# Redesigning a minibinder for a plant DOMON domain

The target was the DOMON domain of cytochrome b561 and DOMON domain-containing protein At3g61750, from Arabidopsis thaliana.

Target sequence: NTFVLRYSENRDNVMTIIVSALYTTGWVGIGFSKEGRMVGSSAMIGWISKKGHAKIKQYYLQGTERDQVVPDQGELQLQKVPPVVALHGAMIYLAFQVKFAVRVPRRAVILAFS

Starting minibinder: EPGVIRVARVVVDFSDAENGEGTLRVPAKSLSPSNLSPSDRELLEEVLALAAALATEPELREAYEEELRELRASQ

Computed backbone of the complex, before any changes:
Amino acid sequence: NTFVLRYSENRDNVMTIIVSALYTTGWVGIGFSKEGRMVGSSAMIGWISKKGHAKIKQYYLQGTERDQVVPDQGELQLQKVPPVVALHGAMIYLAFQVKFAVRVPRRAVILAFS
Amino acid sequence: EPGVIRVARVVVDFSDAENGEGTLRVPAKSLSPSNLSPSDRELLEEVLALAAALATEPELREAYEEELRELRASQ
């Protein structure tokens, strides 16, 4: 099992990020952390619902209790291009564009799928 | 094996993309309660919390919550 992370810089510090992993029946996510922990990170999470609909949300992890995993919040500045979740072959793909507030940085990145 | 969580931690220097694009292939690892480093234990707790919050089926959510309780009790 291997994550594939692709990234490219557009103008104005906008990054296109594409994550892929082996599709099971769960979700794929990428968290951006300054300290290498998920708590305090903003994460993009994508999945395919039971009805076959693509779902993507940004989550902010305040802590490890259920109500501390907060949907539709976070520090990632998503751009107008809609995020995408897609299945292709045996893989699930999550793609989005994010603008970083400063020049593109080094980040601890946490990749997960289930 | 439904509910199995796979993770990777990597430091990415996104500035390498200034001249084009980058690609990383990162091995995924399954975390289990046995043989965990302190940092892997912390990550497992965090990812289990996320998995429980994302689970739509009650039985799956309860399985993640039970794993989380057991992990916390083993400390």
């Amino acid at each position: 099992n291997t994550f594939v992370l692709r990234y490219s810089e557009n103008r104005d510090n906008v990054m296109t990020i594409i994550v892929s992993a082996l599709y099971t029946t769960g979700w794929v996510g990428i968290g951006f952390s300054k300290e290498g922990r998920m708590v305090g990170s903003s994460a993009m999470i994508g999945w395919i619902s039971k009805k076959g609909h693509a779902k993507i949300k940004q989550y902010y992890l305040q802590g490890t209790e259920r109500d501390q995993v907060v949907p539709d919040q976070g520090e990632l500045q998503l751009q107008k291009v809609p995020p995408v979740v897609a299945l292709h072959g045996a893989m699930i793909y999550l793609a989005f564009q994010v603008k970083f507030a400063v020049r593109v940085p080094r980040r601890a990145v946490i990749l997960a799928f289930s | 094996e439904p509910g199995v969580i796979r993770v990777a931690r990597v430091v990415v220097d996104f500035s390498d993309a200034e001249n084009g694009e980058g690609t990383l292939r990162v091995p995924a690892k399954s975390l289990s309660p046995s043989n965990l480093s302190p940092s892997d234990r912390e990550l497992l707790e965090e990812v289990l919390a996320l998995a429980a919050a994302l689970a739509t089926e009650p039985e799956l959510r309860e399985a993640y919550e039970e794993e989380l309780r057991e992990l916390r009790a083993s400390q």

Every structure and binding outcome described here came from computation, and none was measured in an experiment.

## Step 1: Gly3Ser, Arg6Asn, Glu59Asp and Leu71Phe

Versus the parent (the best design so far, here the starting one), the combination of Gly3Ser, Arg6Asn, Glu59Asp and Leu71Phe was predicted to bind about equally well. Binder position 3 only grazed the target, and positions 59 and 71 made no lasting contact. Asn6 lost touch with target Asn1 but kept the backbone hydrogen bond to target Phe113, which needs no particular side chain. The changes were dropped.

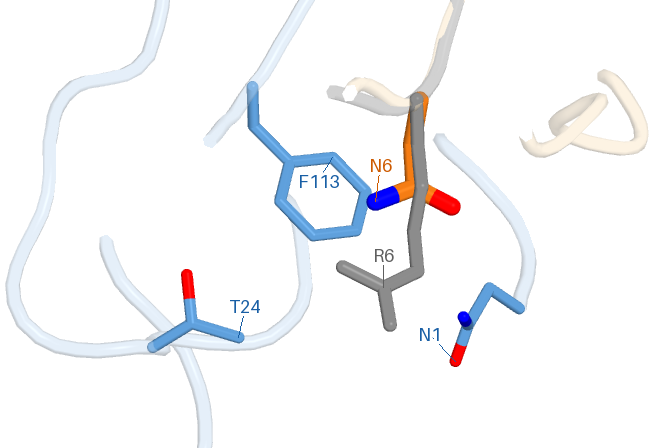
Arg6Asn, with the old side chain in gray, the new one in orange, and target Asn1, Thr24 and Phe113 in blue. These views use one predicted model apiece and draw its polar contacts as dashes; the text follows the consensus of the predictions, so the two can differ.

## Step 2: Phe14Trp

Phe14Trp came next, and predicted binding was essentially unaffected. The binder's Phe14 reached from a loop into a largely hydrophobic patch that included target Tyr7, Met15, Ile17, Phe32 and Val109. Tryptophan gave up Phe32 and Val109 while settling against target Pro105, so the larger ring seemed merely to trade contacts. Phe14 stayed.

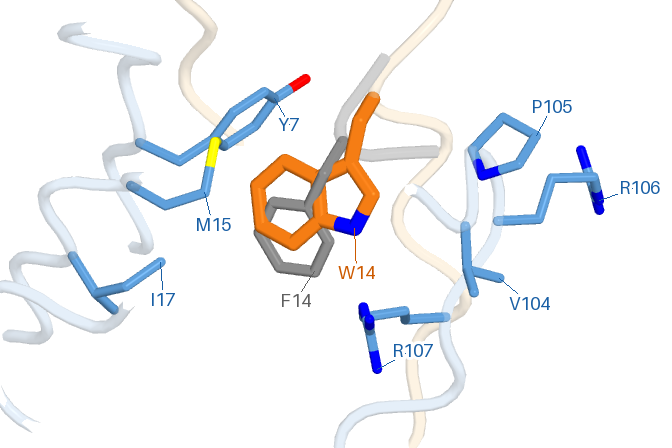
Phe14Trp among target residues including Tyr7, Met15, Ile17 and Pro105.

## Step 3: Val4His, Arg6Val, Asp13Phe and Arg61Tyr

The variant with Val4His, Arg6Val, Asp13Phe and Arg61Tyr was expected to bind about as strongly as the parent. Binder positions 4, 6 and 13 kept their target neighbors. Tyr61 removed a positive charge beside target Arg66 but found no stable contact, and binder Glu42 lost its salt bridge to target Arg37. Gains and losses may have cancelled, and the set was not kept.

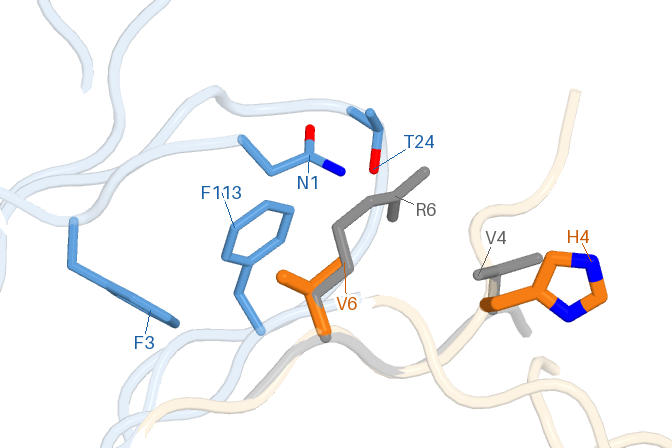
Arg6Val and Val4His with target Asn1, Phe3, Thr24 and Phe113.

## Step 4: Ser15Asp

Compared with the parent, Ser15Asp bound about equally well in the prediction. The new loop aspartate formed a salt bridge with target Arg103 but also sat near the negative charge of target Glu9. That repulsion plausibly offset the attraction, and serine remained.

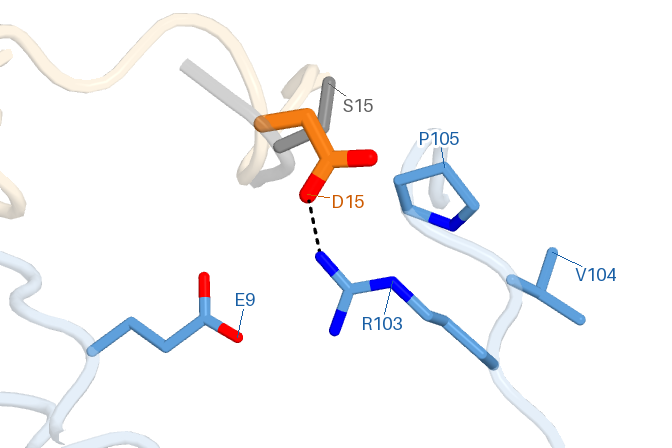
Ser15Asp with target Glu9, Arg103, Val104 and Pro105.

## Step 5: Leu68Thr

Leu68Thr left computed binding much the same. Leu68, in the binder's second helix, had only brushed target Thr64, and threonine made no consistent contact. There was probably little to lose here, and the parent stood.

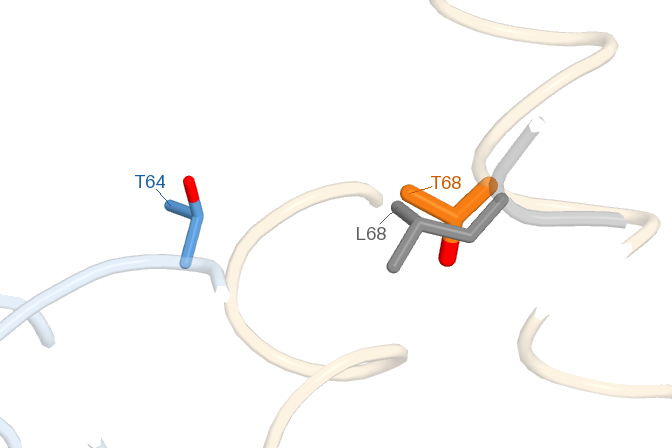
Leu68Thr with target Thr64.

## Step 6: Ala49Val

The Ala49Val variant was predicted to bind more strongly than the parent. In the binder's first helix, alanine had rested against Thr64 of a target loop. Valine also reached target Glu65, suggesting that its extra methyl groups filled spare room along that loop. Next door, binder Leu50 gained contact with target Met38, although binder Arg72 lost a hydrogen bond to target Thr64. This variant became the parent.

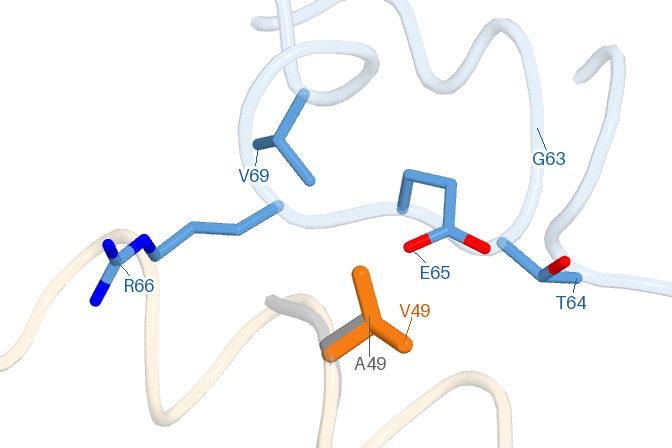
Ala49Val with target Gly63, Thr64, Glu65, Arg66 and Val69.

## Step 7: Arg6Phe

Against the new parent, Arg6Phe was modelled as binding about equally well. This position in the binder's first strand kept its backbone bond and packing with target Phe113, and the ring added contact with target Asn1. Elsewhere, binder Leu50 parted from target Met38, and binder Glu57 lost its salt bridge to target Lys50. The change was set aside.

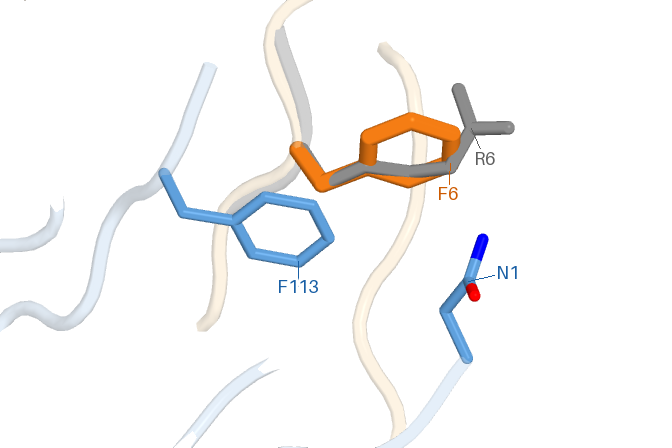
Arg6Phe with target Asn1 and Phe113.

## Step 8: Arg6Tyr

With Arg6Tyr, predicted binding was greatly enhanced. Like phenylalanine, tyrosine lay against target Asn1 and Phe113 and preserved the backbone bond, but it did so without the losses elsewhere. Binder Val10 also gained packing against target Val109.

The two side chains differ only by a hydroxyl, so that group presumably mattered. No hydrogen bond from it to the target appeared, however, and the contacts did not explain so large a gain. Tyr6 joined Val49 in the parent.

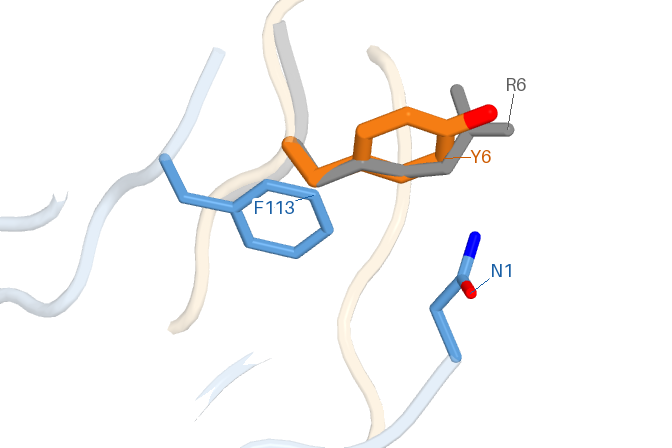
Arg6Tyr with target Asn1 and Phe113.

## Step 9: Thr56Ala

The Thr56Ala variant was computed to bind about as strongly as the parent. This loop threonine had only skimmed target Lys50, so losing that contact apparently cost little. Alanine was not adopted.

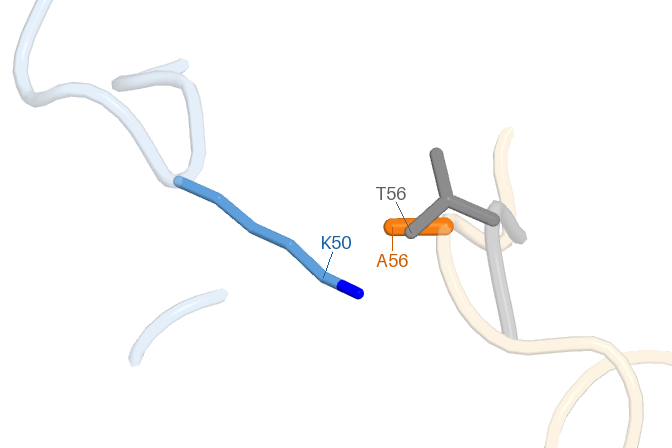
Thr56Ala with target Lys50.

## Step 10: Val4Ile, Ala17Arg, Thr56Glu and Glu57Asp

Versus the parent, the design carrying Val4Ile, Ala17Arg, Thr56Glu and Glu57Asp was predicted to bind better. Where binder Ala17 had hardly reached target Tyr7, the long arginine lay against it and formed a salt bridge with target Glu9. The backbones of binder Asp13 and Asp16 also gained hydrogen bonds to that tyrosine.

In another binder loop, Glu56 leaned on target Lys50 and hydrogen-bonded to its backbone, while the shorter Asp57 lost the salt bridge to that lysine. Binder Ile4 stayed peripheral. All four changes were carried forward, and none could be credited alone.

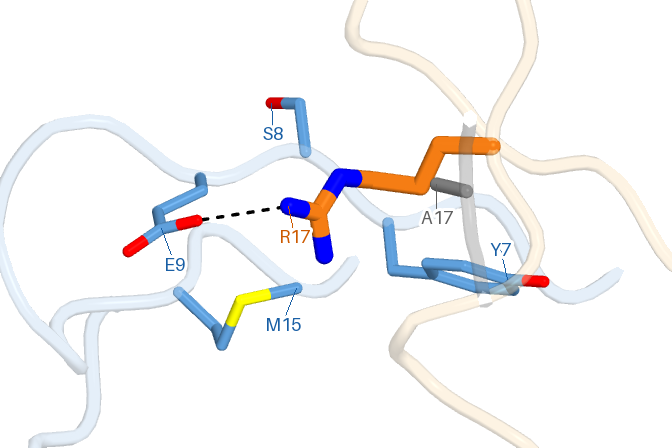
Ala17Arg with target Tyr7, Ser8, Glu9 and Met15.

## Step 11: Ala53Gln

Ala53Gln sharply diminished predicted binding. Alanine in the binder's first helix had nestled against target Arg66 and Val69. Glutamine hydrogen-bonded to the backbone of both, yet packing was lost elsewhere, including that of binder Phe14 with target Phe32. A long polar side chain may have been too bulky here, shifting the binder at a cost the new bonds could not repay. Ala53 was retained.

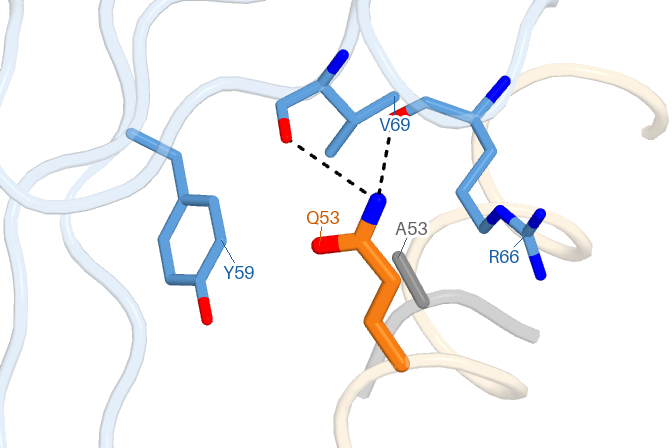
Ala53Gln with target Tyr59, Arg66 and Val69.

## Step 12: Leu54Ile

The Leu54Ile variant was expected to bind about as strongly as the parent. From the same helix, leucine had touched target Trp27, Ile45 and Tyr59. Isoleucine lost Ile45 but kept both aromatic partners, suggesting that this hydrophobic patch tolerated either shape. Leucine stayed.

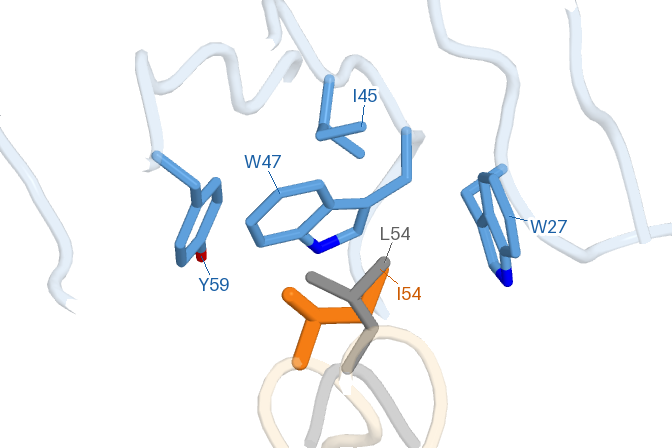
Leu54Ile with target Trp27, Ile45, Trp47 and Tyr59.

## Step 13: Glu56Ala

Relative to the parent, Glu56Ala was predicted to bind about equally well. Alanine gave up both the packing and the hydrogen bond with target Lys50, which suggested that those contacts were not essential to the gain in step 10. The parent kept Glu56.

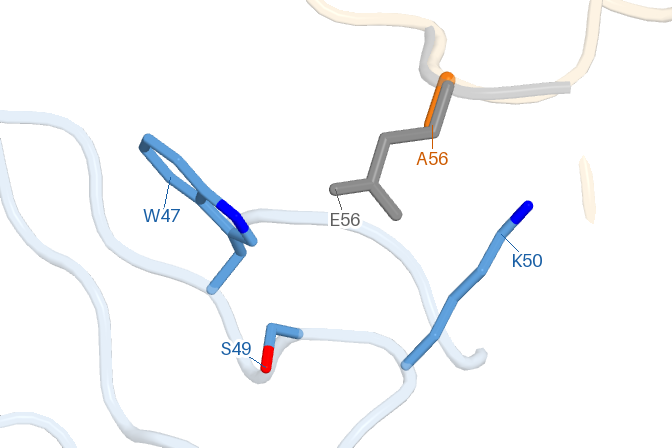
Glu56Ala with target Trp47, Ser49 and Lys50.

## Step 14: Gly22Val

Gly22Val weakened modelled binding. Valine, in the binder's second strand, preserved glycine's backbone bond to target Tyr7 and added side-chain contact with it. However, binder Asp16 lost its hydrogen bond to that tyrosine, and binder Val12 separated from target Leu5. The branched side chain may have crowded an already occupied site, and glycine was kept.

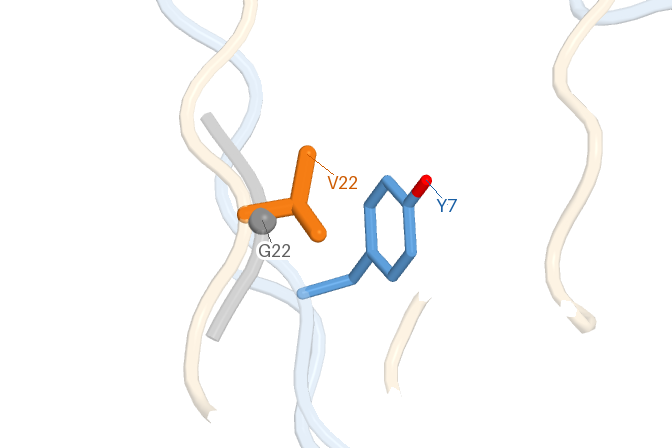
Gly22Val with target Tyr7.

## What this target wants from a binder

The best design came from step 10 and was predicted to bind far better than the start, with a confidently modelled interface. It carried Val4Ile, Arg6Tyr, Ala17Arg, Ala49Val, Thr56Glu and Glu57Asp.

Final sequence: EPGIIYVARVVVDFSDRENGEGTLRVPAKSLSPSNLSPSDRELLEEVLVLAAALAEDPELREAYEEELRELRASQ

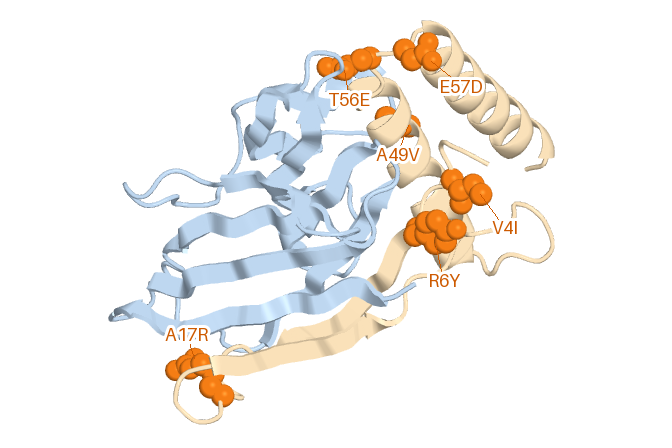
The final complex, with the target in pale blue, the binder in pale orange and the changed side chains as orange spheres.

The predictions favored a binder whose two strands paired backbone to backbone with the target, one along Pro105 to Phe113 and the other along Asn1 to Tyr7. On that frame they preferred tyrosine at binder position 6 and accepted either phenylalanine or tryptophan at 14. Arginine at 17 complemented target Glu9, though its support came only from a group of changes.

In the binder's first helix, the predictions favored valine at 49 and a small alanine at 53, with leucine or isoleucine at 54 against target Trp27 and Tyr59. Binder Glu42 and Glu46 paired with target Arg37 but were never varied, while positions 56 and 68 were forgiving. The predictions argued against adding bulk at 22 or 53, where the larger side chains tried made new local contacts yet left the design worse overall.